The target is rRNA adenine N(6)-methyltransferase.

Target sequence: MCFMVQREVADRLTAECGTRKYGRLTVNVAMTMQVEAVFDVPPTAFSPPPEVQSSMIYMQPKQLEEPDTVTAFAFSELVRLAFGNRRKTLKNSLAGLIDETNFLETGIDANLRAQNLSPENYMRLAHNSVLHNPRAREIFSNIR

Starting minibinder: SDEEEELDEEIVELMKKVLRKFQRELKKEEEEGGDEESAKSRRYNKAVMLYLELMIKQFEAAMQ

In silico complex, binder last:
Amino acid sequence: MCFMVQREVADRLTAECGTRKYGRLTVNVAMTMQVEAVFDVPPTAFSPPPEVQSSMIYMQPKQLEEPDTVTAFAFSELVRLAFGNRRKTLKNSLAGLIDETNFLETGIDANLRAQNLSPENYMRLAHNSVLHNPRAREIFSNIR
Amino acid sequence: SDEEEELDEEIVELMKKVLRKFQRELKKEEEEGGDEESAKSRRYNKAVMLYLELMIKQFEAAMQ
């Protein structure tokens, strides 16, 4: 699938972990989609021309191993909490859903901040939280 | 930031376009499919659509 977007949107979708443009969008999209910036388009290629640079992006679905509703909701909630409190460590921002055992089992440093955790590691943390925390499973199972 | 809020709105609209494209592709596969590989692809596409719907809801809630 190809889309024309503002250059800034393309930069956020393709941003690397730990960089300024890496954010909630980057992580949420990267779980389900592979995104590549293909080429930039000058404003003069449009009528009327937009005020900002445009970029063509290519998006395709990733192969998900055993996708399920509970894990999808857990991932979504972890990302929301982490990026909602970007200045806090993951230990503090995810308190109440993720505990020390979850961090130990995944090998994820609890002192990282939201922008320092990769999308793959957010998913690993989500899977672990559903598998090993009965309270988290109860919370996420109430999607219905 | 006002710039981040405007980008968030454009991002939500992009994700809705992606979702609509998936819905059309899923419908097209149902018309052509009937083998096991097509059935696995449809289940996979439905899972991707769920993840996108949850993401869109999350962004819309954050903009409120």

All structures and binding outcomes described here are computed predictions, not measurements.

## Mutant 1

Val48Asp and Met55Gln, both in the binder's second helix, are together predicted to be neutral. Each replaces a hydrophobic side chain with a polar one. Neither the starting design nor the mutant has a reliable modelled position on the target, so no contacts can be compared. The starting design remains the current lead.

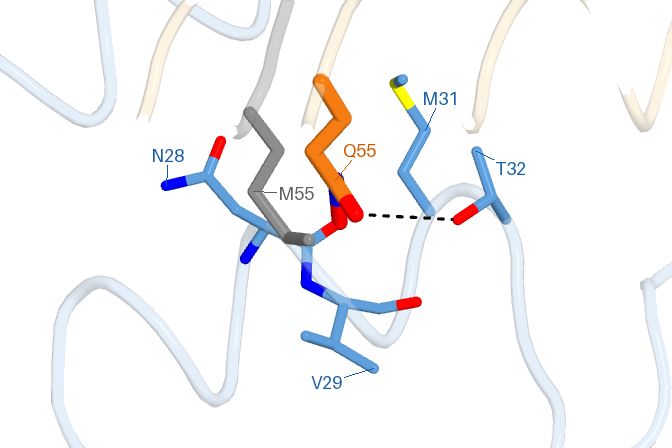
Met55Gln, with the old side chain in gray, the new one in orange, and target residues Asn28, Val29, Met31 and Thr32 in blue. Each close-up shows one of several predicted models, with close polar atoms joined by dashes; the discussion ignores those that don't recur across predictions.

## Mutant 2

With Glu25Gln in helix 1 and Leu50Arg in helix 2, computed binding stays about the same. The swaps remove a negative charge and add a positive one, but the binder's placement is still uncertain. Neither is kept.

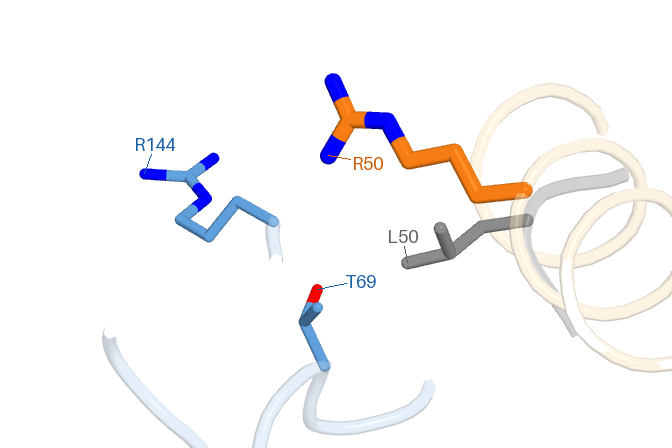
Leu50Arg, shown with target residues Thr69 and Arg144.

## Mutant 3

Met55Val with Gln58Asn is expected to leave affinity essentially unchanged. Shortening these helix 2 side chains yields no well-defined complex, and the current lead stands.

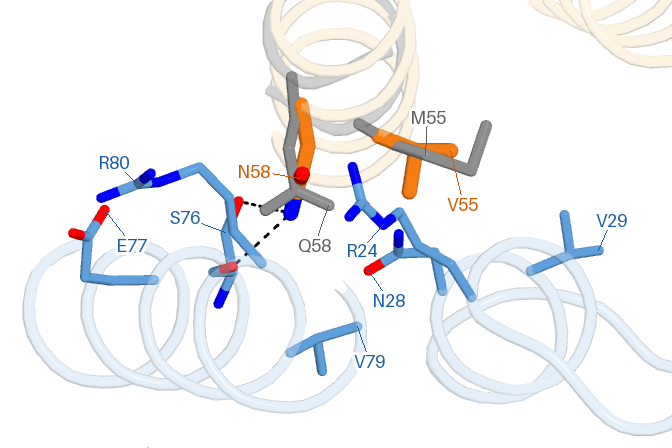
Gln58Asn and Met55Val, with target residues including Arg24, Asn28, Val29 and Ser76.

## Mutant 4

Tyr51Arg is predicted to be neutral. An aromatic ring in helix 2 becomes a flexible, charged side chain, but with no dependable binding geometry the result says little about this position. The swap is dropped.

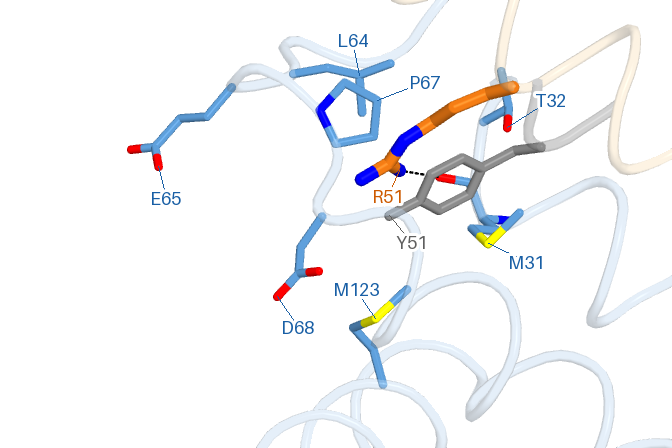
Tyr51Arg, with target residues including Thr32, Leu64, Pro67 and Met123.

## Mutant 5

Glu4Leu, Leu7Tyr, Val18Ser and Leu50Ile together are predicted to impair binding. The first three redistribute hydrophobic surface along helix 1, and the last reshapes a side chain in helix 2. The complex remains too uncertain for contacts to explain the decline, and the set is discarded.

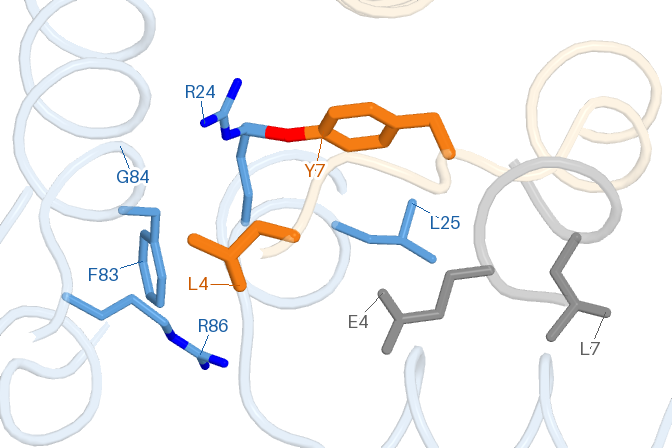
Leu7Tyr and Glu4Leu, with the old binder laid onto the new pose, beside target residues Arg24, Leu25, Phe83, Gly84 and Arg86.

## Mutant 6

Computed binding goes down with Glu10His, Met15Ser, Leu50Met and Leu54Arg. The swaps at 15 and 54 take a hydrophobic side chain from each helix, which may leave less surface suited to burial, though there is no trustworthy interface to check this against. The starting design is still the current lead.

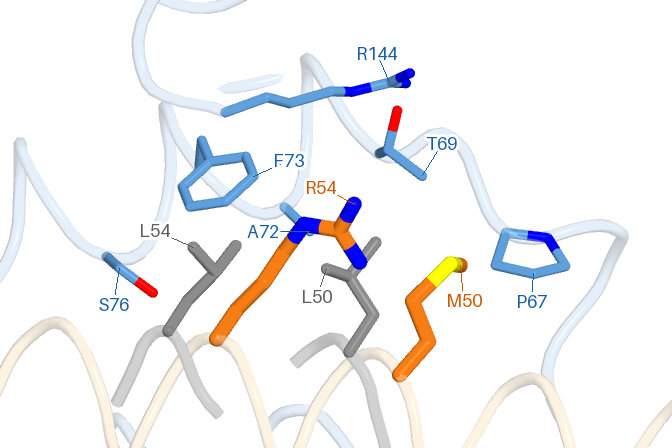
Leu54Arg and Leu50Met, with target residues including Pro67, Ala72, Phe73 and Ser76.

## Mutant 7

Leu54Ile is expected to enhance affinity greatly. The binder now takes up a well-defined position, with Ile54 in helix 2 resting against Ala72 and Phe73 on a target helix. That nonpolar patch suits an aliphatic side chain. Isoleucine and leucine are isomers, but isoleucine branches closer to the backbone, so the gain plausibly comes from shape, although the contacts alone do not account for its size. This mutant becomes the current lead.

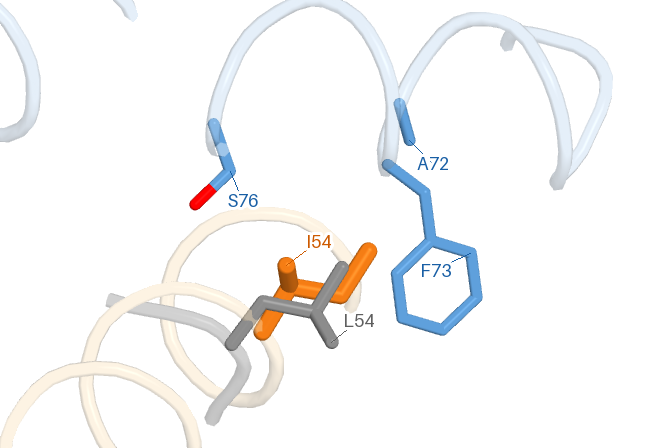
Leu54Ile, shown with target residues Ala72, Phe73 and Ser76.

## Mutant 8

Phe22His, in helix 1, is predicted to be deleterious. Phenylalanine lies against the target's Met1, Met33 and Pro61, whereas histidine reaches only Met1 and Pro61. A polar ring is probably a poor partner for these nonpolar residues.

Further along the helix, binder Asp8 loses its salt bridge to target Arg12 and its contact with Leu25, and binder Ile11 parts from Arg12. New contacts from binder Met55 to target Val29 and binder Phe59 to target Arg24 apparently do not compensate. Phe22 is retained.

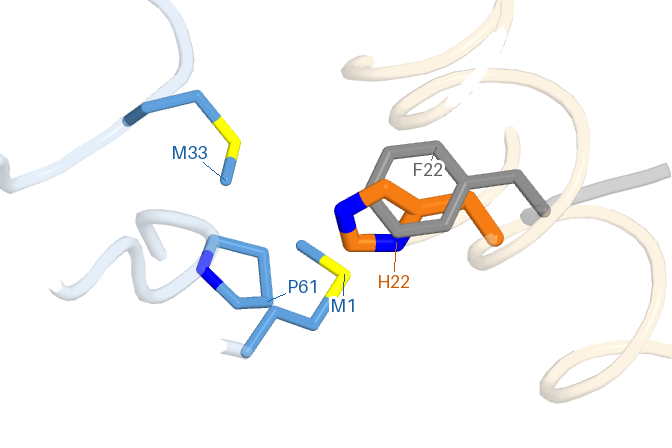
Phe22His, shown with target residues Met1, Met33 and Pro61.

## Mutant 9

The Leu52Gln mutant is expected to be a weaker binder. Old and new side chains both meet target Thr32 from helix 2, but binder Met15 loses contact with target Met59. A polar amide may be costly to bury here, or may disturb the neighboring packing. The swap is not kept.

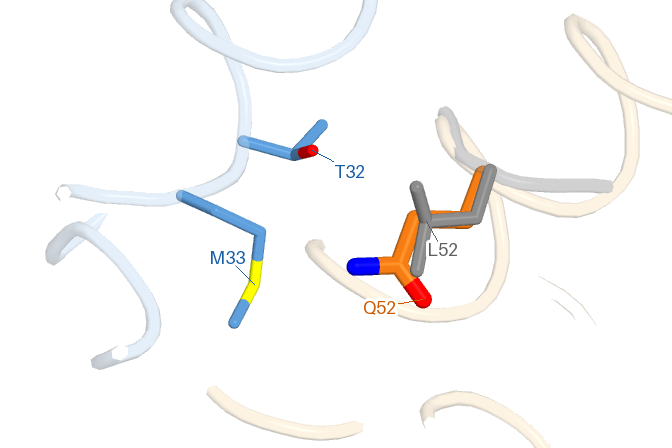
Leu52Gln, shown with target residues Thr32 and Met33.

## Mutant 10

Computed binding goes up with Lys46Arg and Ala62Asp. Neither original helix 2 residue has a lasting contact with the target. Arg46 only grazes target Glu66, while Asp62 forms a salt bridge with target Arg24. Binder Val18 also gains contact with target Met1. Pairing a carboxylate with an arginine is the likelier source of the gain, though the swaps are not tested separately. Both enter the current lead.

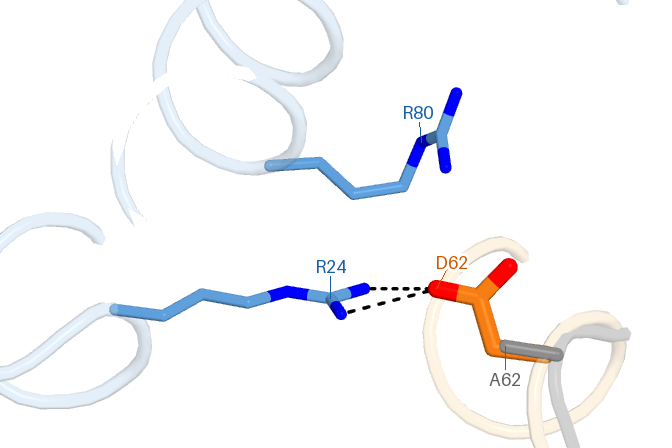
Ala62Asp, shown with target residues Arg24 and Arg80.

## Mutant 11

Lys21Ile, Phe22Leu, Tyr51Leu and Gln58Ser are together predicted to improve binding. In helix 1, Ile21 keeps the lysine's contact with target Met1 and adds Phe3, offering these strand residues a wholly nonpolar partner. Leu22 keeps target Met1 and Pro61 but misses Met33, as histidine did, which suggests that polarity was histidine's greater drawback.

In helix 2, Leu51 retains target Thr32, Ala72 and Met123 while giving up the tyrosine's reach to Leu64, Pro67 and Phe75. Binder Leu50 also leaves Pro67. Ser58 preserves the hydrogen bond to target Arg24 but loses the glutamine's interactions with Ser76, Glu77 and Arg80. Binder Asp62 now forms a salt bridge with Arg80 as well, perhaps because the small serine makes room. A design can thus shed contacts and still gain in predicted affinity. No single swap can be credited, and all four are carried forward.

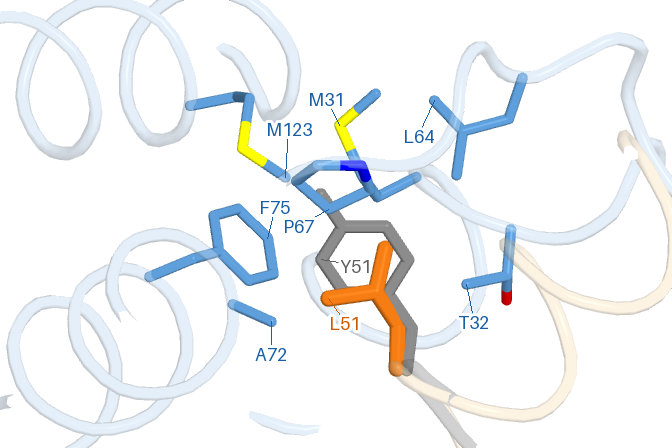
Tyr51Leu, with target residues including Thr32, Leu64, Pro67, Ala72, Phe75 and Met123.

## Mutant 12

Combining Glu10Gln, Ala47Gln, Ile54Gln and Asp62Gly is expected to reduce affinity. Gln10 stays beside target Val9 but loses the glutamate's hydrogen bond to Gln6. Gln47 adds Glu65 to the alanine's contacts with target loop residues Leu64 and Glu66. Gln54 gains a backbone hydrogen bond with target Ser76, yet puts a polar group against Ala72 and Phe73. Gly62 gives up the salt bridges to target Arg24 and Arg80.

The lost charge pairing and the mismatch at 54 probably outweigh the additions, which include contacts from binder Val48, Leu51 and Ser58. The current lead is unchanged.

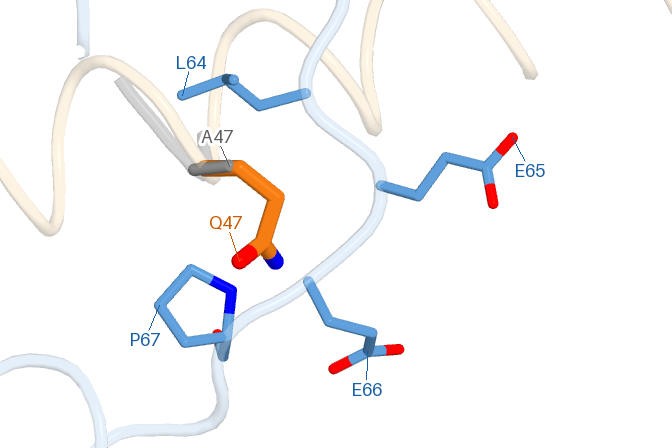
Ala47Gln, shown with target residues Leu64, Glu65, Glu66 and Pro67.

## Mutant 13

Computed binding goes down sharply with Ile11Leu, Arg43Lys, Tyr44Phe and Leu51Ala. Leu11 keeps target Leu13 and Leu25 but loses Val9 and Arg12. Nearby, binder Asp8 loses its salt bridge to Arg12, and binder Asp8 and Val12 both separate from Leu25. Ala51 merely brushes target Met31 and Thr32, leaving the leucine's place against Ala72 and Met123 unfilled.

Position 43 has no steady partner with either residue, and Phe44 meets target Gln63 and Leu64 just as tyrosine does. Despite new contacts from binder Glu10, Leu14 and Val48, the likeliest reading is that the swaps at 11 and 51 loosen both helices. None of the four is kept.

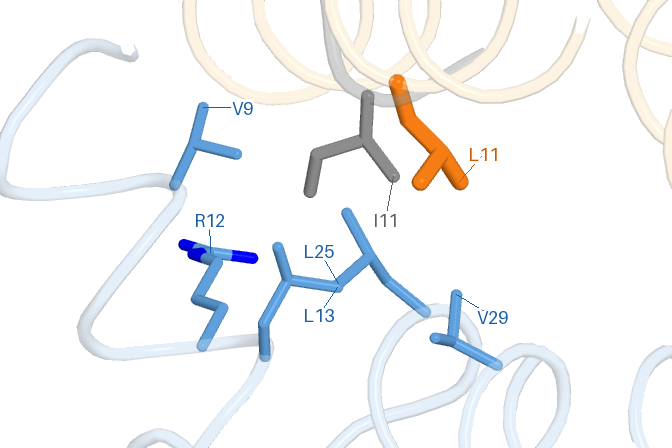
Ile11Leu, shown with target residues Val9, Arg12, Leu13, Leu25 and Val29.

## Mutant 14

Glu10Asp, Arg43Glu, Arg46Ile and Ala47Val are predicted to be neutral as a group. The shorter Asp10 loses the hydrogen bond to target Gln6 and only skims Gln6 and Val9. Glu43 makes a glancing contact with target Leu64, Ile46 loses the arginine's faint one with Glu66, and Val47 meets Leu64 and Glu66 as alanine does. Binder residues 44, 48 and 51 gain contacts along the same target loop. These positions seem tolerant, unless gains and losses cancel, and the current lead stays.

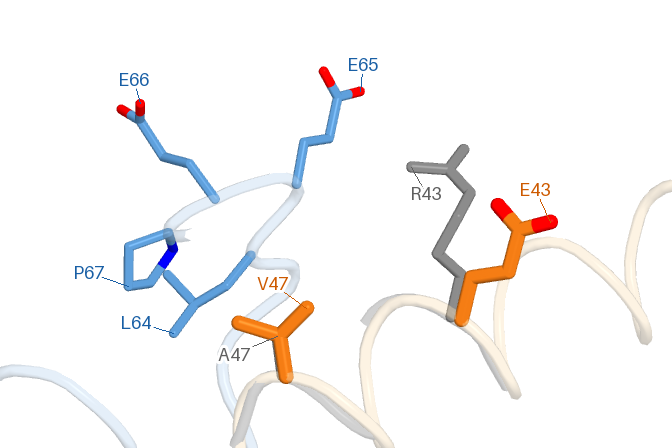
Ala47Val and Arg43Glu, shown with target residues Leu64, Glu65, Glu66 and Pro67.

## Mutant 15

Tyr44Glu leaves computed binding about where it was. Glutamate keeps the tyrosine's contact with target Gln63 but loses Leu64, which binder Val48 now touches. An aromatic ring appears dispensable beside this loop. The swap is not adopted here.

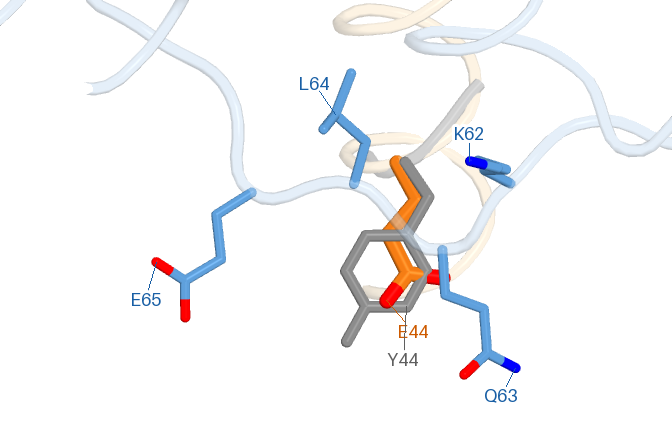
Tyr44Glu, shown with target residues Lys62, Gln63, Leu64 and Glu65.

## Mutant 16

A mutant carrying Val12Ile, Tyr44Glu, Asn45Thr and Leu52Ile is expected to be a stronger binder. Ile12 meets target Leu25 as valine does, with a little more hydrophobic bulk, and Ile52 keeps the leucine's contact with target Thr32. Glu44 again holds only target Gln63, and Thr45 loses the asparagine's slight contact with Pro61. Binder Leu14 gains target Met59, and binder Val48 gains target Leu64.

Since Tyr44Glu alone is predicted to be neutral, the gain probably involves the other swaps. A closer fit by the isoleucines is plausible, but the contacts do not settle it. All four pass into the current lead.

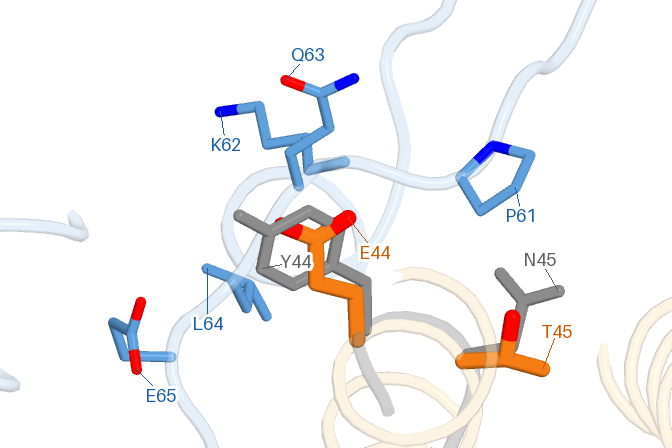
Tyr44Glu and Asn45Thr, shown with the target's Pro61 through Glu65.

## Mutant 17

Ile11Thr, Leu14Ile, Ala47Gln and Asp62Asn are predicted to impair binding severely. The smaller, polar Thr11 keeps target Leu25 but loses Arg12 and Leu13. Ile14 touches target Val5 in place of Phe3 and Met59, so a leucine-to-isoleucine swap does not always preserve packing. Gln47 loses target Leu64 and scarcely reaches Glu66. Asn62 resembles aspartate in shape but lacks its charge, and the salt bridges to target Arg24 and Arg80 fade to marginal contacts. Hydrophobic packing and charge pairing both suffer, and their shares cannot be separated. The swaps are discarded.

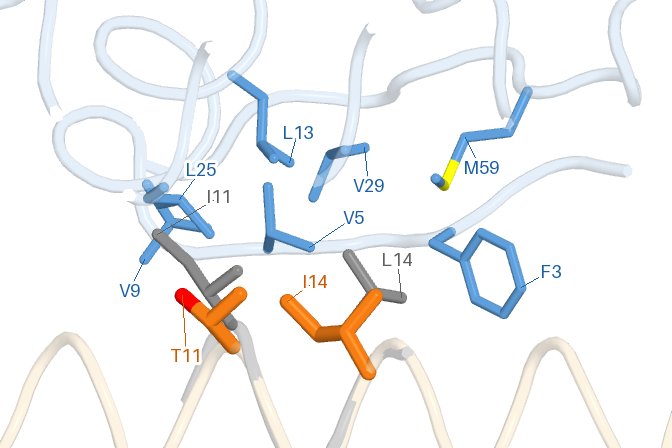
Leu14Ile and Ile11Thr, with target residues including Phe3, Val5, Leu13, Leu25 and Met59.

## The final design and the target's preferences

The best design is mutant 16, which is expected to be a far stronger binder than the starting design and has a confidently modelled interface. It carries Val12Ile, Lys21Ile, Phe22Leu, Tyr44Glu, Asn45Thr, Lys46Arg, Tyr51Leu, Leu52Ile, Leu54Ile, Gln58Ser and Ala62Asp.

Final sequence: SDEEEELDEEIIELMKKVLRILQRELKKEEEEGGDEESAKSRRETRAVMLLIEIMIKSFEADMQ

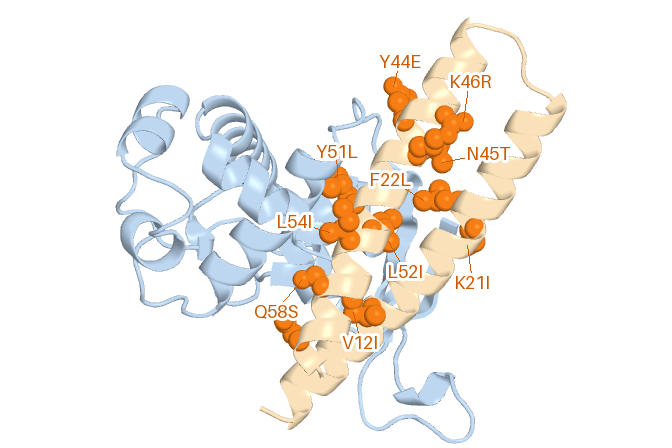
The final complex, with the target in pale blue, the binder in pale orange, and side chains that differ from the start as orange spheres.

The predictions favor a largely aliphatic face spread over both binder helices. In helix 1, Ile11 and Ile12 cover target Leu25, while Leu14, Met15, Val18, Ile21 and Leu22 cover a surface that includes the target's Met1, Phe3 and Met59. In helix 2, Val48, Leu51 and Ile52 gather around target Thr32, and Ile54 meets target Ala72 and Phe73. Isoleucine at 54 has the clearest support from a single swap.

Around this face, the predictions favor acidic residues opposite the target's arginines, with binder Asp8 facing Arg12 and binder Asp62 facing Arg24 and Arg80. Serine at binder position 58 is enough to hydrogen-bond with Arg24. Binder positions 43, 44 and 46 appear to accept varied side chains.

The swaps most clearly predicted to be deleterious put polar residues at binder positions 22 and 52. Evidence from combined swaps also argues against a polar residue at 54, glutamine at 47, alanine at 51, replacing Ile11 or Leu14, and removing the negative charge at 62.